# Varying a minibinder against a Rap1a immunity protein domain

The target is a Rap1a immunity protein domain-containing protein from Burkholderiaceae.

Target sequence: MRVSKIALALLTACFTLNASAEMTAAQYKQWAHADNNSIYAAYITGTINAFGWANGDLVTKKRPPLFCPPQNLAIGNQNVYPLLDEFFNNHPSISDDFPIGLAILRSLQAAFPC

Starting binder: ESAEERRERNRAKFKFLLNSLSEQDGVDTGADDPDDSGEAHYRKLQKILNSPQAAKISPDVREFIEKLLAQ

Structure prediction before any mutation:
Amino acid sequence: MRVSKIALALLTACFTLNASAEMTAAQYKQWAHADNNSIYAAYITGTINAFGWANGDLVTKKRPPLFCPPQNLAIGNQNVYPLLDEFFNNHPSISDDFPIGLAILRSLQAAFPC
Amino acid sequence: ESAEERRERNRAKFKFLLNSLSEQDGVDTGADDPDDSGEAHYRKLQKILNSPQAAKISPDVREFIEKLLAQ
């Protein structure tokens, strides 16, 4: 099977696309929690769950966790939104490109210090 | 810092806790009250802790809330 120079160039161009899956501060603020079934809600939930697993792994290995919530406290997107909104209210000049994952982490660390 | 100022400073944490507790069966968090102030959220948490509903909350979470409200 022969691939034309044009087809090969199109395939190469597709692989050079910089696809970022990172949710930004601007996207979060514009979305304003408008739809609980949105891709943004799923992104935030996945980020929170990943931090929960990382905390659990660190505790199992007797390492300092990322943040120290009380045991059995439910943490999910619905209760993190107030903390995340406060983070941005306290940083009004923050970059539109600021990664939401870092904002979530900083918000949880501020609420649940070790 | 006055008590009212402290409660407003902690407003986001109080709302976090109320939203977490609202997922538990049998805990009335007063979600139908539109008052979004730190004082209102403080009073809702205090009411839960002083009610029979508090027995449905894990001891670690209850202690955390008690310490936060006592600040």
């Amino acid at each position: 099977m022969r691939v034309s120079k044009i087809a090969l160039a199109l395939l190469t161009a597709c692989f050079t696309l910089n696809a970022s899956a990172e949710m930004t501060a601007a996207q979060y603020k514009q979305w304003a929690h408008a739809d609980n079934n949105s891709i943004y809600a799923a992104y935030i939930t996945g980020t929170i769950n990943a931090f929960g697993w990382a905390n659990g792994d660190l505790v199992t290995k007797k390492r300092p966790p990322l943040f120290c919530p009380p045991q059995n406290l439910a943490i999910g997107n619905q209760n993190v939104y107030p903390l995340l909104d406060e983070f941005f209210n306290n940083h009004p000049s923050i970059s539109d490109d600021f990664p939401i994952g870092l904002a979530i982490l900083r918000s949880l660390q501020a609420a649940f210090p070790c | 810092e006055s008590a009212e100022e402290r409660r407003e400073r902690n407003r986001a944490k109080f709302k976090f806790l109320l939203n977490s507790l609202s997922e538990q069966d049998g805990v009335d968090t007063g979600a139908d009250d539109p008052d979004d102030s730190g004082e209102a959220h403080y009073r809702k948490l205090q009411k839960i802790l002083n009610s029979p509903q508090a027995a449905k909350i894990s001891p670690d979470v209850r202690e955390f809330i008690e310490k936060l409200l006592a600040q």

All structures and binding outcomes here are computed predictions, not measurements.

## Round 1: glutamate 23 to aspartate, valine 61 to methionine

In the starting binder, our incumbent, Glu23 in helix 1 grazes target Ala74, while Val61 in helix 4 rests against target Pro70 and Leu73. These mutations are expected to weaken the complex greatly, and neither is kept. The variant cannot be placed reliably on the target; methionine may be too long for valine's site, or aspartate may destabilize its helix.

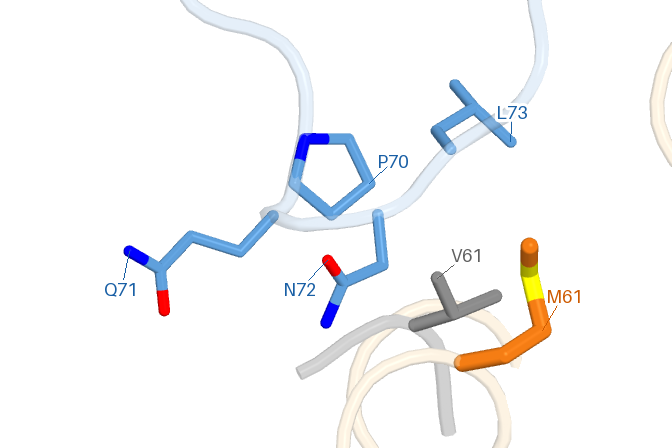
Valine 61 to methionine near target Pro70 and Leu73, with the old side chain gray, the new orange and target residues blue. Only one of the repeated predictions is pictured each time, with dashes for its possible hydrogen bonds; only those that persist from model to model count as bonds in the text.

## Round 2: lysine 13 to phenylalanine, phenylalanine 16 to serine

In binder helix 1, Lys13 touches target Ala111, and Phe16 nestles among target Leu73, Ile75, Asn79, Val80, Leu83 and Phe112. Against the incumbent, the variant is predicted to bind far more weakly and is dropped. No dependable complex emerges. Serine probably leaves this largely hydrophobic patch uncovered, although position 13 may contribute.

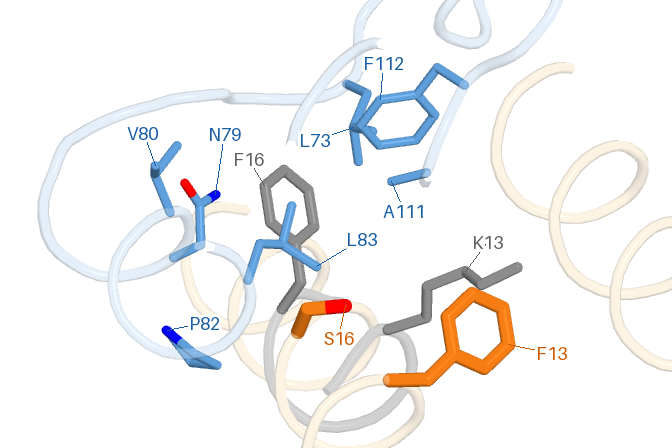
Phenylalanine 16 to serine and lysine 13 to phenylalanine, overlaid on the earlier pose near target Leu83 and Ala111.

## Round 3: glutamate 4 to alanine, serine 58 to proline

Binder Glu4, in helix 1, has no lasting target contact; Ser58, in a loop, touches target Asn72. Relative to the incumbent, this variant is predicted to bind better, and it takes over. Ala4 remains out of contact and Pro58 touches the same asparagine. Proline restricts backbone motion, so it may steady the loop.

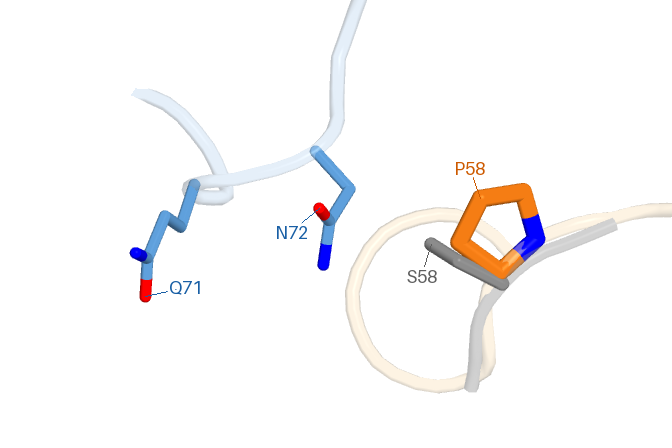
Serine 58 to proline beside target Gln71 and Asn72.

## Round 4: arginine 9 to lysine, phenylalanine 16 to serine

Binder Arg9, in helix 1, brushes target Glu86, while Phe16 covers the hydrophobic patch. The modelled variant engages the target far less tightly than the incumbent, which stays. Its placement is uncertain. Serine 16 has now fared badly with different partners, making it the likelier cause.

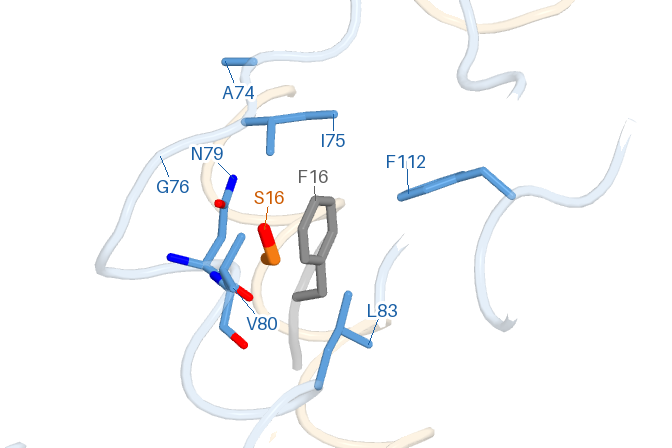
Phenylalanine 16 to serine, overlaid on the earlier pose near target Ile75, Leu83 and Phe112.

## Round 5: asparagine 19 to valine, aspartate 60 to asparagine

Binder Asn19, in helix 1, hydrogen-bonds to the target's Gln78 backbone and touches its Asn79. Binder Asp60, in helix 4, touches target Pro70 and hydrogen-bonds to target Gln71 and Asn72. The variant is expected to rank alongside the incumbent and is not adopted. Val19 lies against target Gln78 and Asn79, and Asn60 against target Gln71. The lost hydrogen bonds may be offset by gains, including one from binder Lys13 to the target's Ala111 backbone.

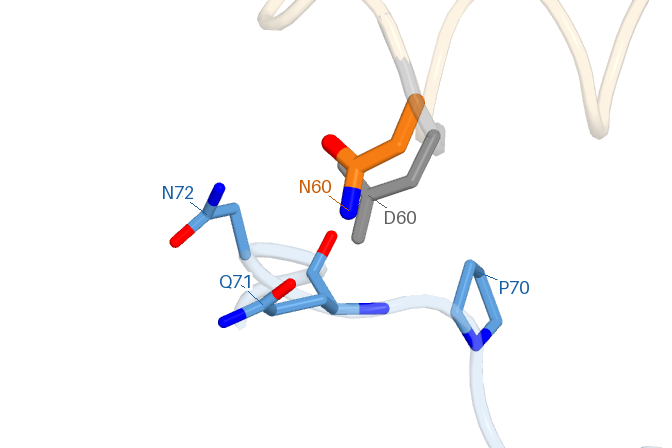
Aspartate 60 to asparagine beside target Pro70, Gln71 and Asn72.

## Round 6: serine 20 to glutamine, glutamate 23 to aspartate

In binder helix 1, Ser20 hydrogen-bonds to the backbone of target Ala74, a residue Glu23 grazes. The predicted consequence is impaired binding, so the incumbent stays. Gln20 touches target Ala74 but bonds to target Asn79 instead, and Asp23 loses contact. Glutamine's bulk or aspartate's low helix propensity could be responsible.

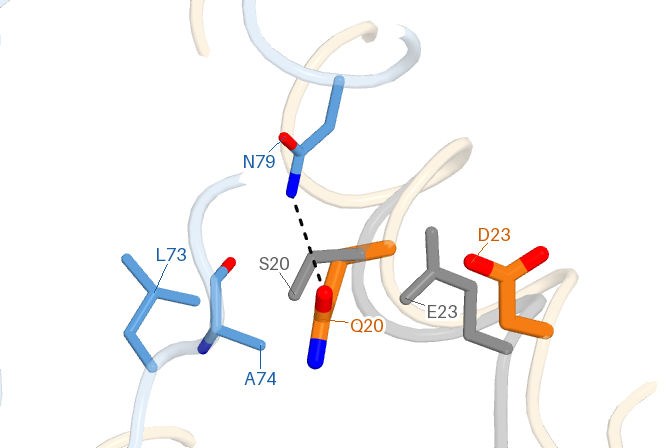
Serine 20 to glutamine and glutamate 23 to aspartate near target Ala74 and Asn79.

## Round 7: proline 58 to threonine, phenylalanine 64 to threonine

Binder Pro58 touches target Asn72, and Phe64, in helix 4, leans on target Pro70 and Phe112. The pair is expected to weaken the complex severely and is discarded. Without a trustworthy arrangement to inspect, we can only suspect lost ring packing, a looser loop, or both.

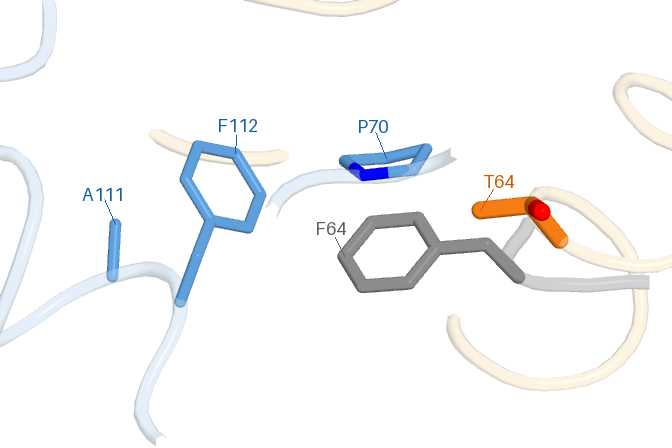
Phenylalanine 64 to threonine near target Pro70 and Phe112.

## Round 8: alanine 12 to arginine, phenylalanine 16 to leucine

Binder Ala12, in helix 1, sits against target Pro82, Leu83 and Glu86, one turn from binder Phe16 on the hydrophobic patch. Compared with the incumbent, predicted binding is far weaker, and both mutations are dropped. No clear binding mode appears. Arginine may crowd alanine's site, and leucine may fit the patch poorly.

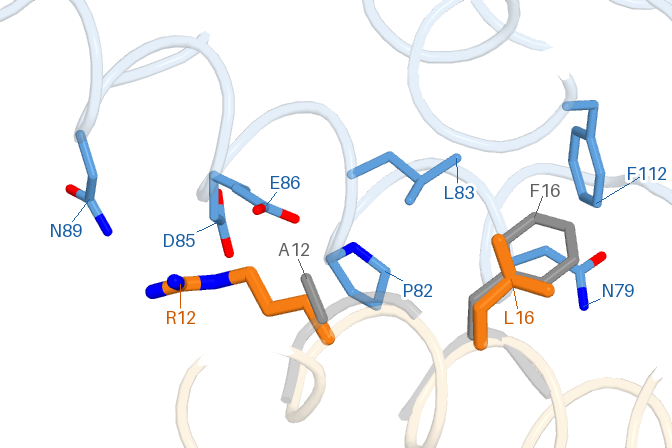
Phenylalanine 16 to leucine and alanine 12 to arginine near target Pro82, Leu83 and Glu86.

## Round 9: asparagine 19 to isoleucine, aspartate 25 to tyrosine

Binder Asn19 bonds to the target's Gln78 backbone; Asp25, further along helix 1, makes no persistent contact. This variant is predicted to bind better and becomes the incumbent. Ile19 spans target Gln78, Asn79 and Pro82, while Tyr25 hydrogen-bonds to the target's Asn72 backbone. Binder Ser20 switches its hydrogen bond to target Asn79, and binder Gln24 takes over the target's Ala74 backbone. Broader nonpolar packing plausibly helps, though neither mutation is tested alone.

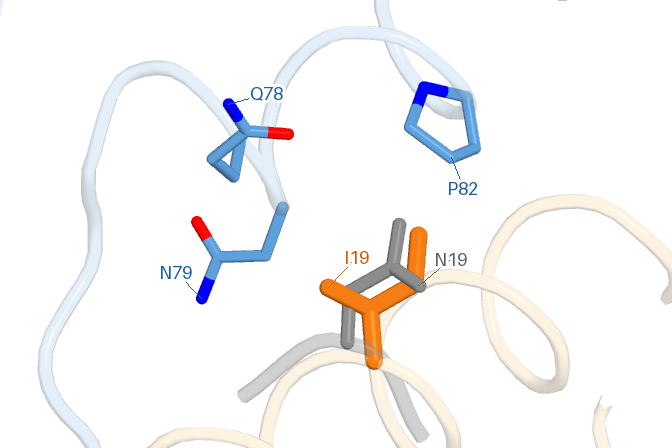
Asparagine 19 to isoleucine beside target Gln78, Asn79 and Pro82.

## Round 10: isoleucine 19 to asparagine, glutamate 63 to alanine

Binder Ile19 covers target Gln78, Asn79 and Pro82, whereas Glu63, in helix 4, has no stable contact. The variant is computed to engage the target much less tightly, so the incumbent remains. Asn19 only skims those three residues and Ala63 stays clear, suggesting that isoleucine's packing matters.

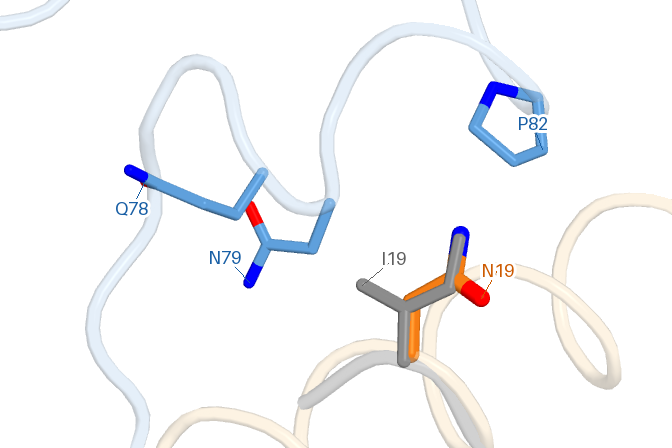
Isoleucine 19 to asparagine beside target Gln78, Asn79 and Pro82.

## Round 11: phenylalanine 16 to tyrosine, leucine 17 to phenylalanine

Binder Phe16 occupies the hydrophobic patch, and its neighbor Leu17 just reaches target Leu73. With these mutations, the binder is predicted to rank far below the incumbent and is set aside. Its position is unresolved, but burying a hydroxyl or accommodating a second ring could be costly.

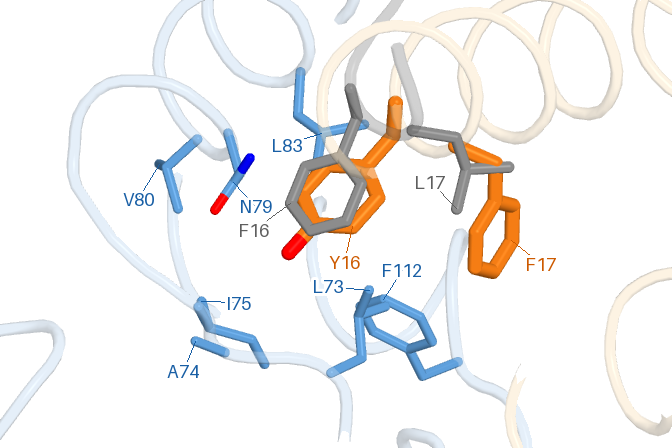
Phenylalanine 16 to tyrosine and leucine 17 to phenylalanine near target Leu73 and Phe112.

## Round 12: leucine 17 to lysine, glutamate 23 to aspartate

Binder Leu17 grazes target Leu73, and Glu23 now rests on target Gln78. What follows is a large predicted loss of binding, and the incumbent holds. The model settles on no reliable complex. Lysine may bring charge too near a nonpolar surface, although aspartate 23 has accompanied losses before.

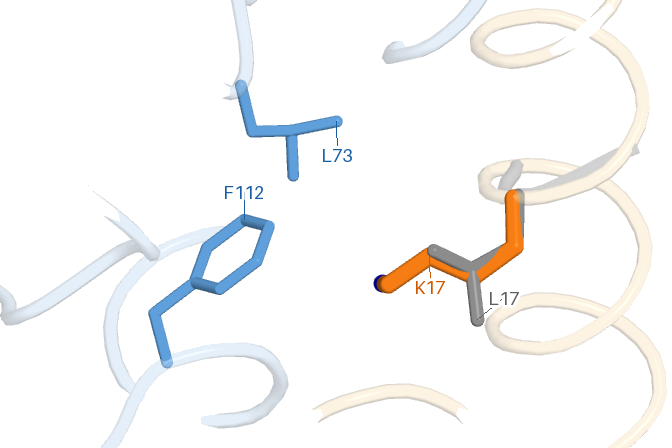
Leucine 17 to lysine near target Leu73 and Phe112.

## Round 13: alanine 3 to glutamate, tyrosine 25 to phenylalanine

Binder Ala3, early in helix 1, lies outside the interface; Tyr25 bonds to the target's Asn72 backbone. The mutations are expected to strengthen the complex, and both are carried forward. Glu3 makes no lasting contact, Phe25 merely brushes target Asn72, and binder Ile19 leaves target Gln78. These contacts do not explain the gain.

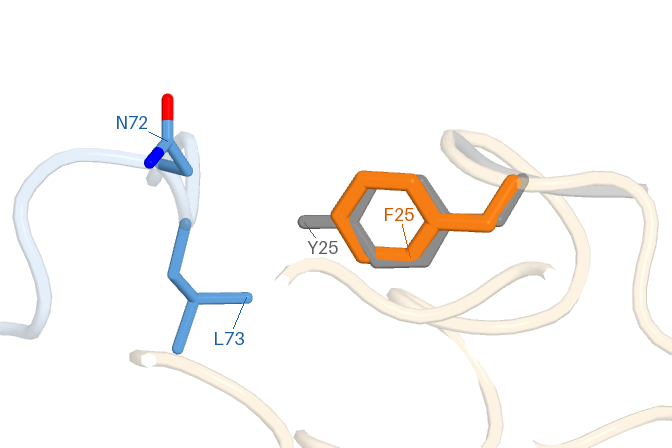
Tyrosine 25 to phenylalanine near target Asn72 and Leu73.

## Round 14: phenylalanine 16 to methionine, glutamine 24 to methionine

In binder helix 1, Phe16 covers the hydrophobic patch and Gln24 bonds to the target's Ala74 backbone. Set against the incumbent, the variant has weaker predicted binding and is dropped. Met16 keeps target Asn79, Leu83 and Phe112 but loses Leu73 and Ile75. Met24 touches target Leu73 and Ala74 without the hydrogen bond. Either loss could contribute.

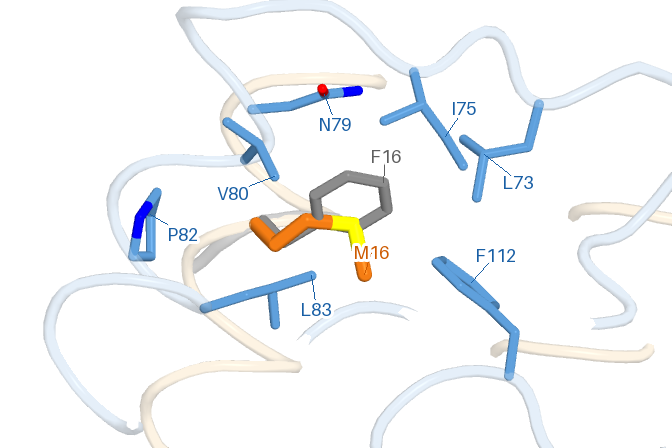
Phenylalanine 16 to methionine among target Leu73, Ile75, Leu83 and Phe112.

## Round 15: valine 61 to glutamine, phenylalanine 64 to glutamine

Binder Val61 contacts target Asn72 and Leu73, and Phe64 contacts target Pro70 and Phe112. The variant is expected to bind worse than the incumbent, which stays. Both glutamines hydrogen-bond to the target's Gln71 backbone, but of their former partners only Pro70 remains. The new bonds apparently fail to repay the lost packing.

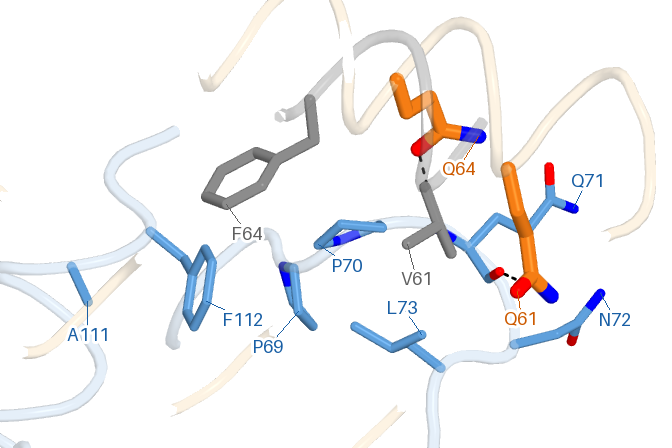
Valine 61 and phenylalanine 64 to glutamine near target Pro70, Gln71 and Phe112.

## Round 16: lysine 13 to glycine, isoleucine 19 to phenylalanine

Binder Lys13 meets target Ala111, and Ile19 meets target Asn79 and Pro82. The mutated binder is predicted to hold the target far less tightly and is rejected. Gly13 only grazes target Leu83, and Phe19 trades target Pro82 for Gln78. Helix loosening by glycine or a poorly fitting ring may outweigh a new salt bridge from binder Arg11 to target Glu86.

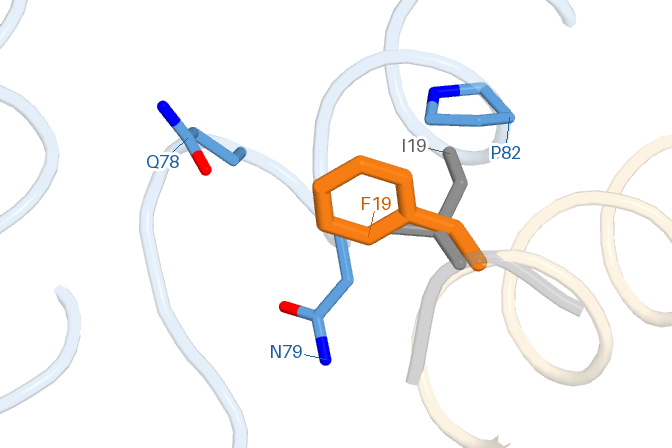
Isoleucine 19 to phenylalanine beside target Gln78, Asn79 and Pro82.

## Round 17: lysine 13 to glutamate, phenylalanine 16 to threonine

Again, binder Lys13 starts against target Ala111 and Phe16 on the hydrophobic patch. This variant is computed to rank about level with the incumbent, which is retained. Glu13 keeps the alanine contact, while Thr16 touches target Asn79 and Leu83 and hydrogen-bonds to the former's backbone. That bond, plus a salt bridge from binder Arg11 to target Glu86, may compensate for the missing ring.

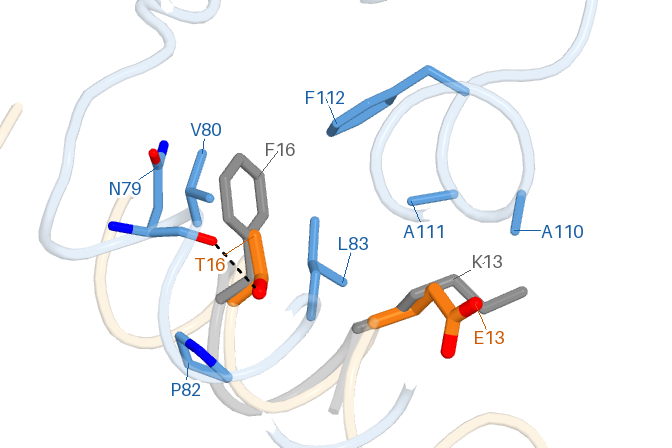
Phenylalanine 16 to threonine and lysine 13 to glutamate near target Asn79, Leu83 and Ala111.

## Round 18: serine 20 to threonine, valine 61 to serine

Binder Ser20 bonds to target Asn79, and Val61 lies against target Asn72 and Leu73. The computed effect is impaired binding, so neither mutation is kept. Thr20 preserves the bond; Ser61 touches target Leu73 and bonds to the target's Gln71 backbone. However, binder Asp60 loses its own bond there, and binder Phe16 leaves target Leu73. Disturbing these neighbors may be the cost.

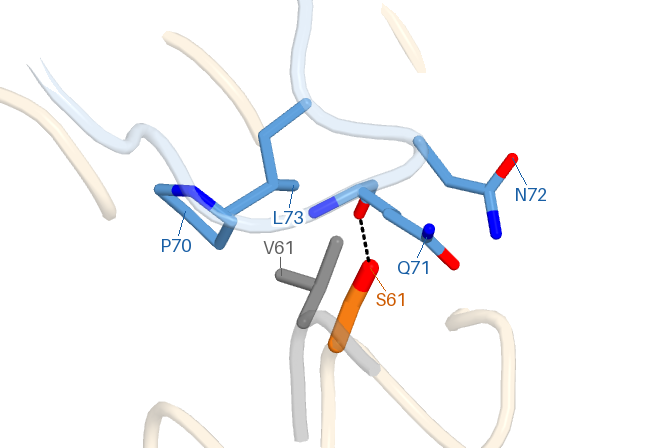
Valine 61 to serine near target Gln71, Asn72 and Leu73.

## Round 19: alanine 4 to glutamate, phenylalanine 64 to histidine

Binder Ala4 has no regular target partner, while Phe64 rests on target Pro70 and Phe112. The mutations are expected to leave binding about unchanged, and the incumbent stays. Glu4 remains out of contact and His64 keeps both partners, suggesting that a more polar ring can serve here.

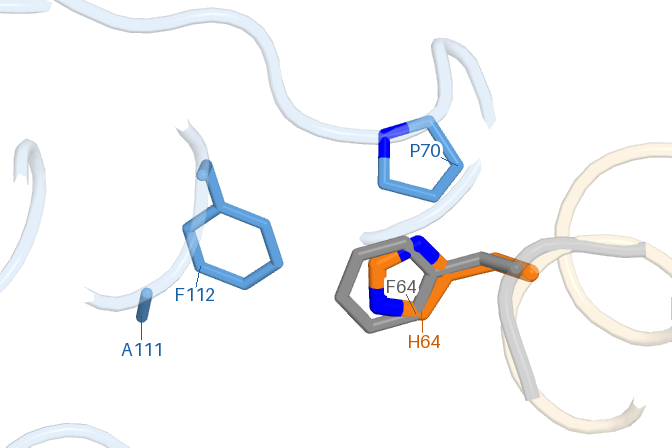
Phenylalanine 64 to histidine near target Pro70 and Phe112.

## The final design

The best design overall comes from round 13 and is predicted to bind far better than the start. It carries alanine 3 to glutamate, glutamate 4 to alanine, asparagine 19 to isoleucine, aspartate 25 to phenylalanine and serine 58 to proline.

Final binder: ESEAERRERNRAKFKFLLISLSEQFGVDTGADDPDDSGEAHYRKLQKILNSPQAAKIPPDVREFIEKLLAQ

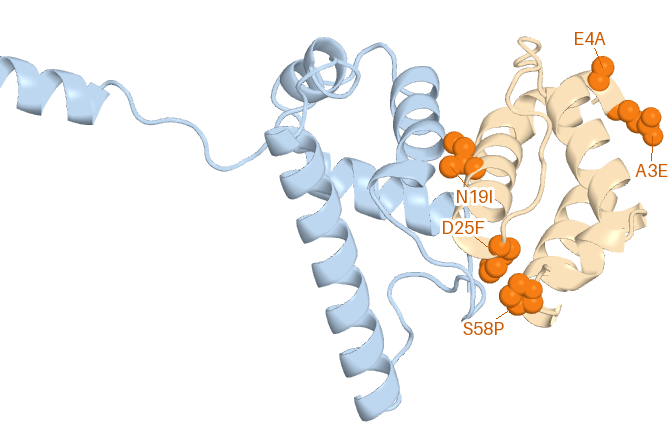
The final complex, with the target pale blue, the binder pale orange and side chains differing from the start as orange spheres.

## What this target wants from a binder

Because mutations come in pairs, single-position preferences are inferences. On binder helix 1, the predictions favor phenylalanine at 16 against target Leu73, Ile75, Leu83 and Phe112; only threonine, paired with glutamate 13, matches it. They also favor branched, nonpolar isoleucine at 19 against target Asn79 and Pro82. Around these, the binder has a small Ala12, a hydrophobic Leu17, and Ser20 and Gln24, which hydrogen-bond to target Asn79 and Ala74.

Facing the target's Pro70 to Leu73 loop, the predictions favor a binder with rigid proline at 58, compact nonpolar valine at 61 and a flat ring, phenylalanine or histidine, at 64. Binder Asp60 supplies hydrogen bonds, though asparagine is tolerated alongside valine 19.

The predictions disfavor binders carrying serine, leucine, tyrosine or methionine at 16, arginine at 12, glycine or phenylalanine at 13, lysine or phenylalanine at 17, asparagine or phenylalanine at 19, larger residues at 20, or aspartate at 23. They likewise argue against long or polar side chains at 61 and against giving up the ring at 64, even for a new hydrogen bond.